Biochemist: A tryptophan on a beta strand stands out among the valines and acidic residues of this site. The target is a CENP-V/GFA domain-containing protein from Gammaproteobacteria, and the binder is a nanobody, numbered sequentially along its chain.

Target: MVTGSCICNTIEFEVAGDDFEVVQCHCSKCRRITGSTADAMIVVPRNTLTWIKGLESISTYKSENGGGRSFCGNCGGPLPNEDGDVYWVPAGILNGDYKATVKAHIYVGSKLPWEEIGGSAPQYEENVT

Starting nanobody: EVQLVESGGGLVQAGGSLRLSCAASGSISSFDFIGWYRQAPGKQRVVVASIFLDVITLYSNSVKGRFTISRDNAKNTVYLQMNSLKPEDTAVYYCWLRRMSGVEYWGQGTQVTVSS

A model of the two together, with the target as the first chain:
Amino acid sequence: MVTGSCICNTIEFEVAGDDFEVVQCHCSKCRRITGSTADAMIVVPRNTLTWIKGLESISTYKSENGGGRSFCGNCGGPLPNEDGDVYWVPAGILNGDYKATVKAHIYVGSKLPWEEIGGSAPQYEENVT
Amino acid sequence: EVQLVESGGGLVQAGGSLRLSCAASGSISSFDFIGWYRQAPGKQRVVVASIFLDVITLYSNSVKGRFTISRDNAKNTVYLQMNSLKPEDTAVYYCWLRRMSGVEYWGQGTQVTVSS
Repeated sequence: MVTGSCICNTIEFEVAGDDFEVVQCHCSKCRRITGSTADAMIVVPRNTLTWIKGLESISTYKSENGGGRSFCGNCGGPLPNEDGDVYWVPAGILNGDYKATVKAHIYVGSKLPWEEIGGSAPQYEENVT
Repeated sequence: EVQLVESGGGLVQAGGSLRLSCAASGSISSFDFIGWYRQAPGKQRVVVASIFLDVITLYSNSVKGRFTISRDNAKNTVYLQMNSLKPEDTAVYYCWLRRMSGVEYWGQGTQVTVSS
């Protein structure tokens, strides 16, 4: 089990496992919603994530195109977002020593021009397909 | 419109193995999630295993280490290898395809019964 939380610790959760796969999306929407060069996401089955506390304090944004993001209503920190039978987990909020592998970078055609993507994971101009 | 047809279900003793197949009438590579759900009697349909973006494999905690999802894009077929089967794996298993937009397709299901 790996735990995670927002920065203010109002909201805590845990995820089954200790070895995760990461996709980094460099599209402009992902850059805007994170305020960073990319959105580094871990996707997990819904039944592997358990909320420990503070679930009532989660705020959710949903875009016109059906995408969404969840945030702590107190501190604004990003949180796992429920999407059907999966959660999208921001990779940076997981605690402790766990293993993660970046499996792909997608929408690299939209990355910031000053960013250099490290590592050897495959890079796709758009989605993998 | 994509049609999905599952096969390979049946009756098996606990500890045994089964391999499920799902044949799609169209390209499976155009979908963001490709996977399997199951529904036990009196329970909700739940995800068992899926492949996201052709690069990430997801498993429910109850099947990790025992089940393996795979695909053959050329044959538009999804597989579920089920090993070390337990009575609690008894369910109707459904093949499933989903786009990030929310568009999804389901098969009709195949029964798997694991006897003790």

Structural biologist: That tryptophan is the target's W88. All the structures and outcomes we discuss are predicted by a model rather than measured, so real binding may differ.

Biochemist: What does I56N do, in the nanobody's CDR2?

Structural biologist: It is predicted to diminish binding. I56 lies against the target's E21, V23 and K103, whereas the asparagine candidate has no reliable placement. A polar amide probably suits that valine and the neighbouring carbon chains less well.

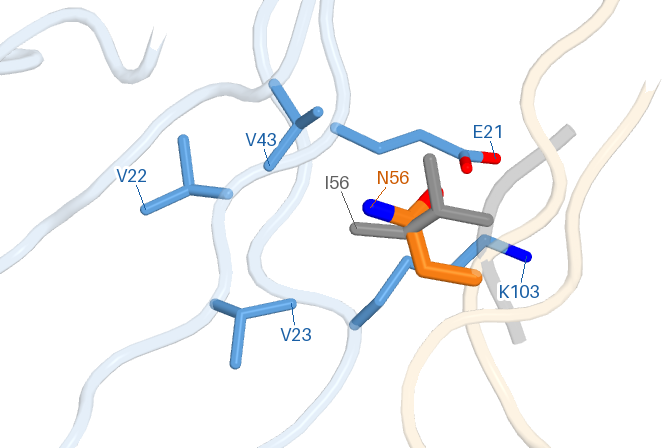
I56N near target E21, V23 and K103, with the old side chain gray, the new one orange and target residues blue. Here and below, any dashes link polar atoms that lie close in one sampled model; the text follows the consensus of the predictions, so the two can differ.

Biochemist: And D32S+R98N, in CDR1 and CDR3?

Structural biologist: That gives a predicted loss. Binder D32 hydrogen-bonds to target N127, and binder R98 forms a salt bridge with target D83. The new contacts are uncertain. Asparagine cannot supply the positive charge, but either edit could be responsible.

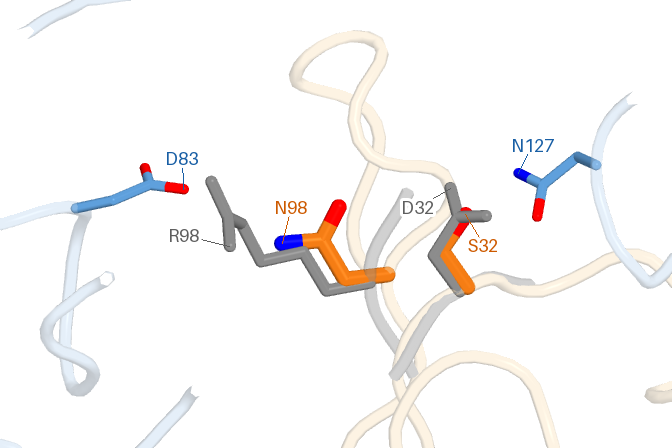
D32S+R98N overlaid on the earlier design's pose, with target D83 and N127.

Biochemist: What about L53S in CDR2?

Structural biologist: It is predicted to be damaging. L53 only grazes the target's V23, I106, N127 and V128, yet with serine the nanobody cannot be placed confidently. Such light contacts do not readily explain the result.

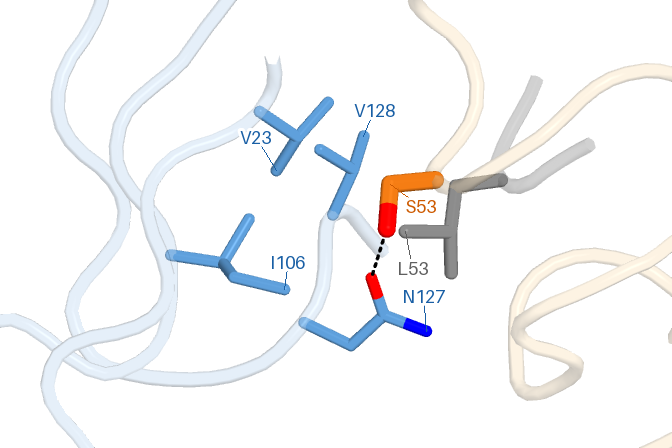
L53S beside target V23, I106, N127 and V128.

Biochemist: How does L53I+T57Y fare in the same loop?

Structural biologist: It brings a predicted loss, so the starting design remains the current lead. Isoleucine moves the branch of the lightly contacting L53, while tyrosine adds bulk where T57 makes a backbone hydrogen bond with target E21. The resulting arrangement is unclear, and the two effects cannot be separated.

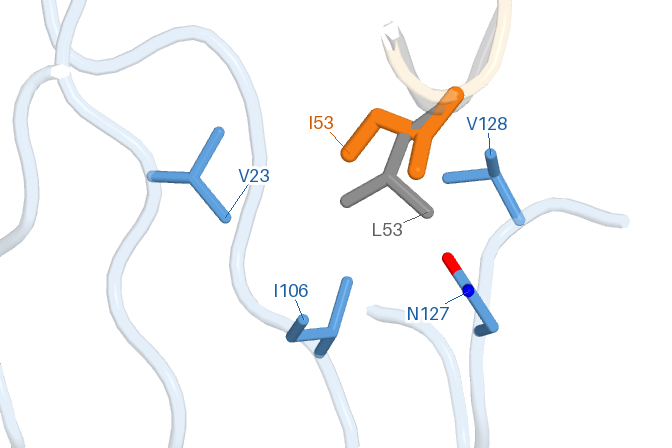
The L53I edit with target V23, I106, N127 and V128.

Biochemist: What happens with M100Y in CDR3?

Structural biologist: It is predicted to be tolerated, with little change, and is not kept. Methionine rests on target W88, and tyrosine reaches G67 as well. However, binder I56 loses target K103, and binder T57 loses its bond to E21, which may offset the added contact.

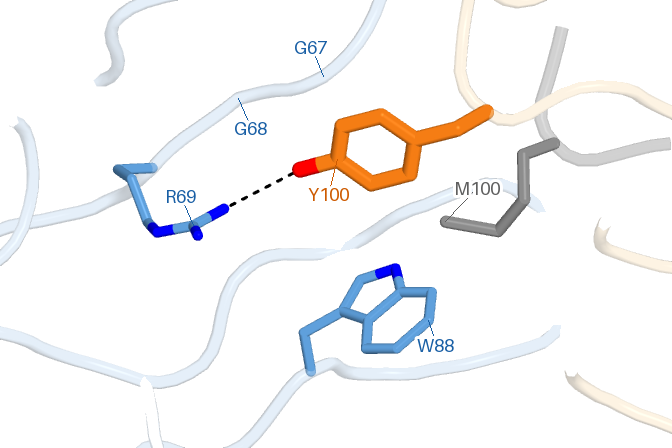
M100Y near target G67, G68, R69 and W88.

Biochemist: And D32H in CDR1?

Structural biologist: It is predicted to boost binding, and this candidate becomes the current lead. Histidine retains the hydrogen bond to target N127 and also nestles against that loop residue. Its ring plausibly offers more contact surface than aspartate does.

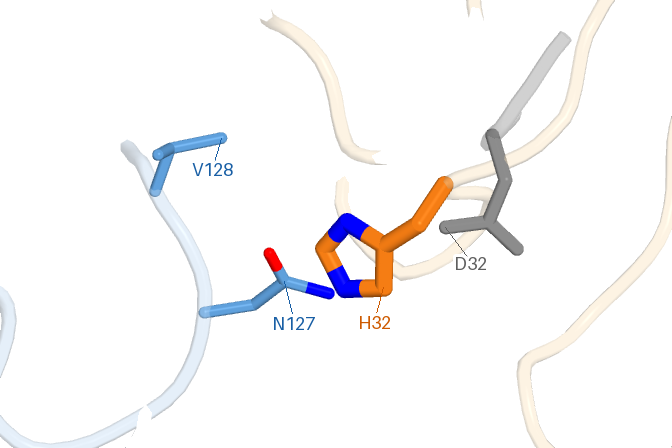
D32H beside target N127 and V128.

Biochemist: What does H32T do from there?

Structural biologist: The result is a predicted loss, so histidine stays. No dependable pose emerges with threonine, which may be too short to both bond with and lean on target N127 as the ring does.

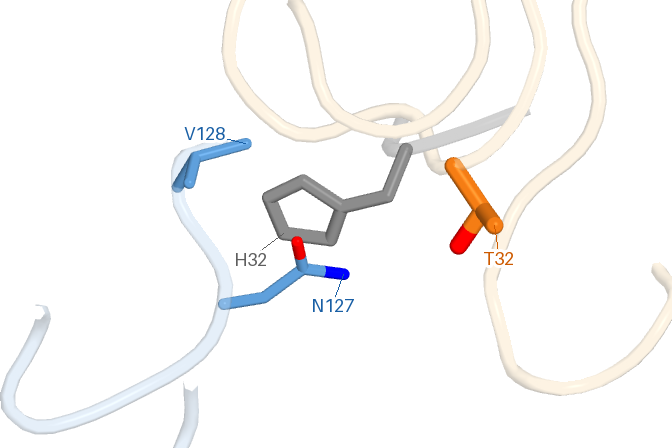
H32T beside target N127 and V128.

Biochemist: How about L53V?

Structural biologist: That is a large predicted loss. In the current lead, L53 sits against target V23, while valine leaves the binding mode unresolved. Together with the serine candidate, this suggests that leucine's reach and shape matter, beyond being nonpolar.

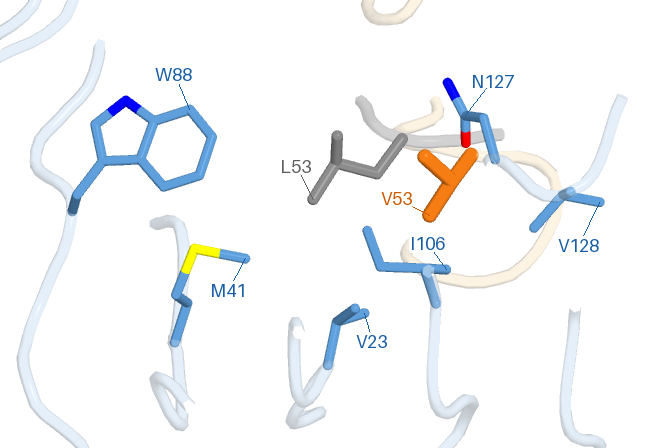
L53V among target V23, M41, W88, I106, N127 and V128.

Biochemist: What comes of F52E+I56T, both in CDR2?

Structural biologist: The pair is predicted to be severely damaging. F52 covers the target's V43, V86 and W88, and I56 meets its E21, V23 and V43. Neither replacement can be located reliably. Both bring polar groups to a largely hydrophobic surface, a likely cost that I cannot apportion between them.

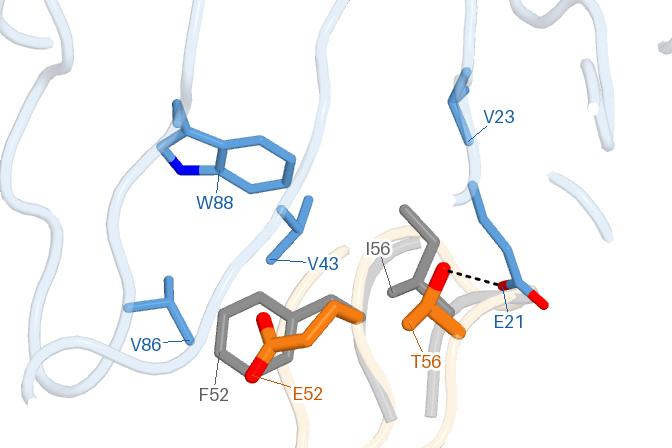
F52E+I56T with target E21, V23, V43, V86 and W88.

Biochemist: And F52D alone?

Structural biologist: It is predicted to diminish binding sharply. The ring that covers target V43, V86 and W88 is gone, and no convincing complex emerges. Burying a short, charged side chain on that patch is probably unfavorable.

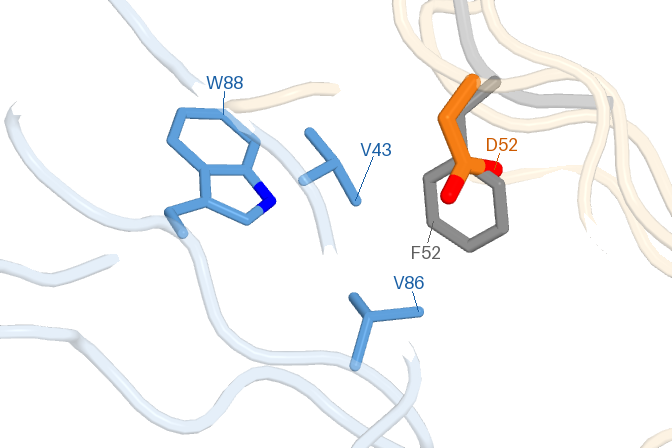
F52D facing target V43, V86 and W88.

Biochemist: What about F33D+D54N, across CDR1 and CDR2?

Structural biologist: This candidate is predicted to be advantageous, and both edits join D32H in the current lead. Beforehand, F33 touches target W88 and D54 touches target V128; here, neither replacement holds a consistent contact. The contacts do not explain the gain, and neither edit can be credited alone.

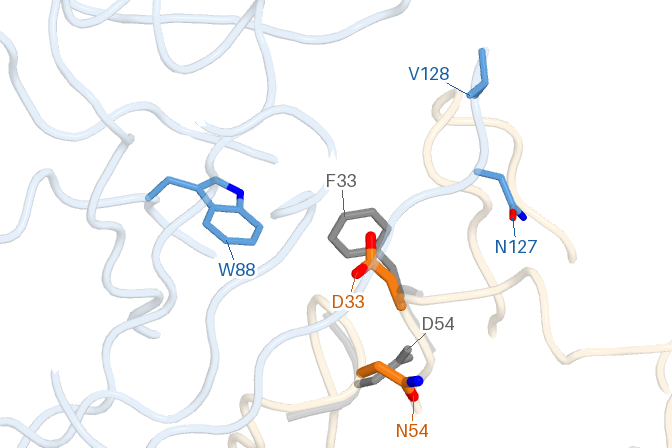
F33D+D54N near target W88, N127 and V128.

Biochemist: How does F52L compare with that lead?

Structural biologist: It shows a predicted loss. Leucine keeps target V86 and W88 but gives up V43. Nearby, binder V55 picks up target V23 as L53 lets go of it, and binder I56 loses target E21 and K103. The smaller side chain may change how CDR2 sits.

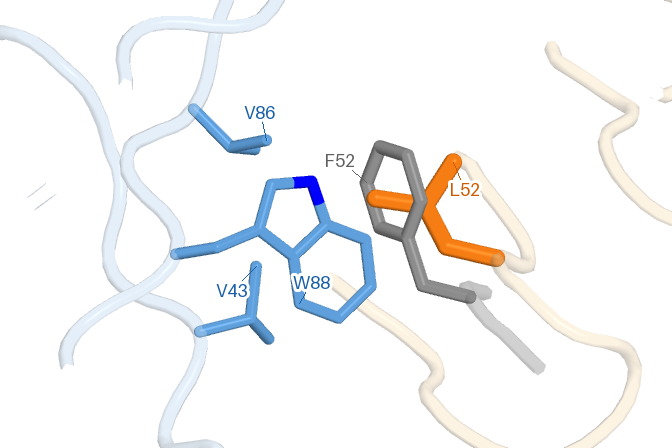
F52L facing target V43, V86 and W88.

Biochemist: And F52L+R98K?

Structural biologist: The predicted loss is large. Leucine again touches only target V86 and W88, and binder I56 again loses E21 and K103. Lysine preserves the salt bridge to target D83, yet comparison with F52L alone suggests it adds a cost. Arginine's broader charged group may fit better, although the contacts do not show this.

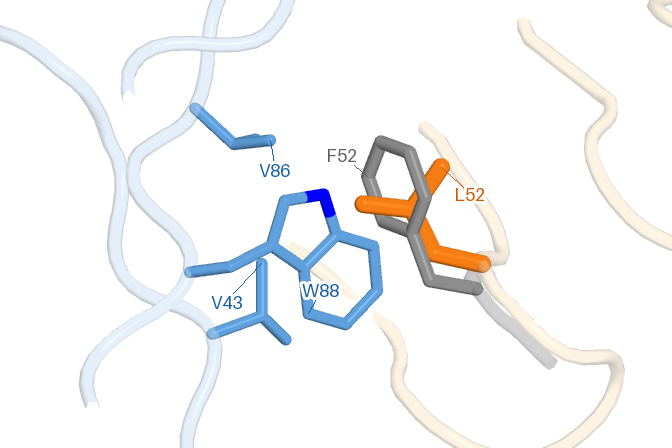
The F52L edit of F52L+R98K, with target V43, V86 and W88.

Biochemist: What does I56Y+R98H do?

Structural biologist: It is predicted to be highly damaging, and the current lead stands. I56 fits against target E21, V23, V43 and K103, and R98 pairs with target D83; the candidate's own pose is uncertain. Tyrosine may be too bulky, and mostly neutral histidine may pair poorly with aspartate, but neither effect is isolated.

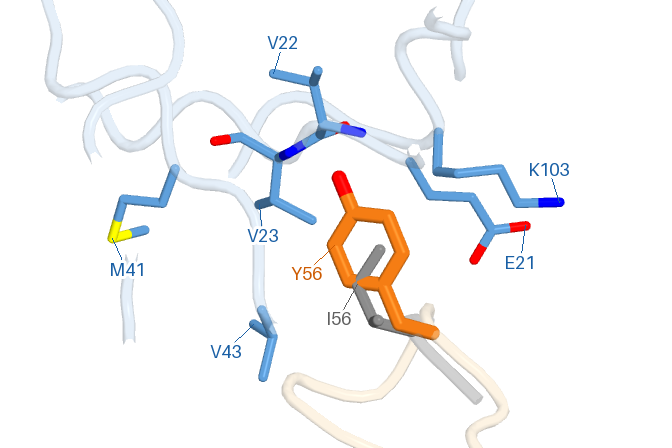
The I56Y edit overlaid on the earlier design's pose, near target E21, V23, V43 and K103.

Biochemist: How about F52Y?

Structural biologist: It gives a large predicted gain and is kept. Tyrosine covers the same target residues as phenylalanine: V43, V86 and W88. Retaining the ring likely preserves that fit, but the contacts leave the benefit of the hydroxyl unexplained.

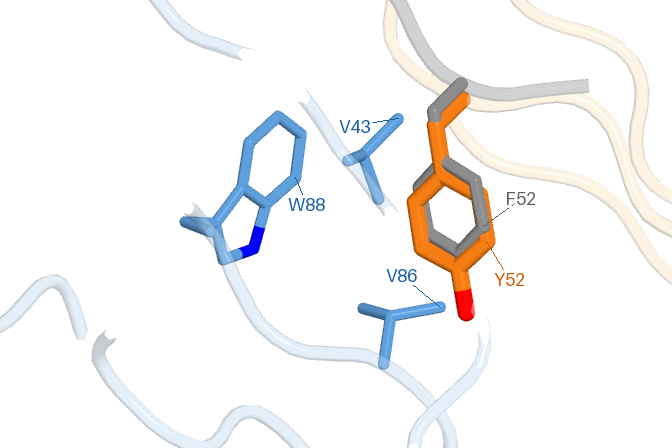
F52Y facing target V43, V86 and W88.

Biochemist: Which design comes out best overall?

Structural biologist: The one carrying D32H+F33D+F52Y+D54N, with a large predicted gain over the start and a confidently modelled interface.

Final nanobody: EVQLVESGGGLVQAGGSLRLSCAASGSISSFHDIGWYRQAPGKQRVVVASIYLNVITLYSNSVKGRFTISRDNAKNTVYLQMNSLKPEDTAVYYCWLRRMSGVEYWGQGTQVTVSS

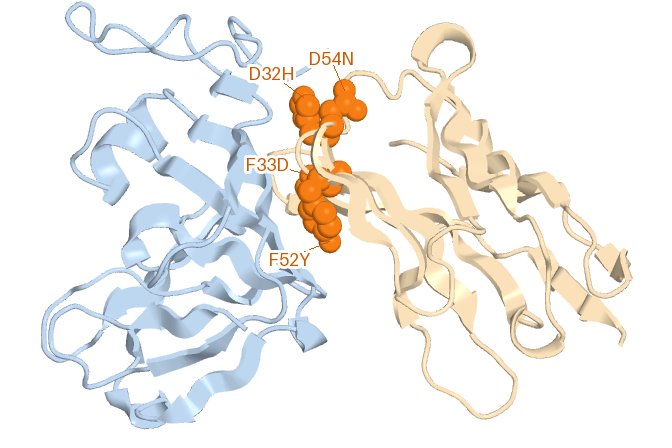
The whole final complex, with the target pale blue, the binder pale orange and the side chains that differ from the start as orange spheres.

Biochemist: So what does this target want from a binder?

Structural biologist: The predictions favor an interface centred on CDR2, with an aromatic ring at binder position 52, preferably tyrosine, over target V43, V86 and W88. Beside it they favor aliphatic side chains: L53 against target V23 and W88, and I56 against target E21, V23, V43 and K103. Around that core, they prefer binder H32 for target N127 and binder R98 for target D83.

In the final model, binder N54 also hydrogen-bonds to the backbone of target V128, V55 touches target K103 and V128, and L58 meets target P45. Framework Y37 and V47 lie against target D85, with Y37 adding a hydrogen bond. No single edit tests these supporting positions.

The predictions argue against acidic residues or leucine at binder position 52, shorter side chains at 53, asparagine at 56 and threonine at 32. Replacing R98 also looks unfavorable, though that evidence comes only from paired edits.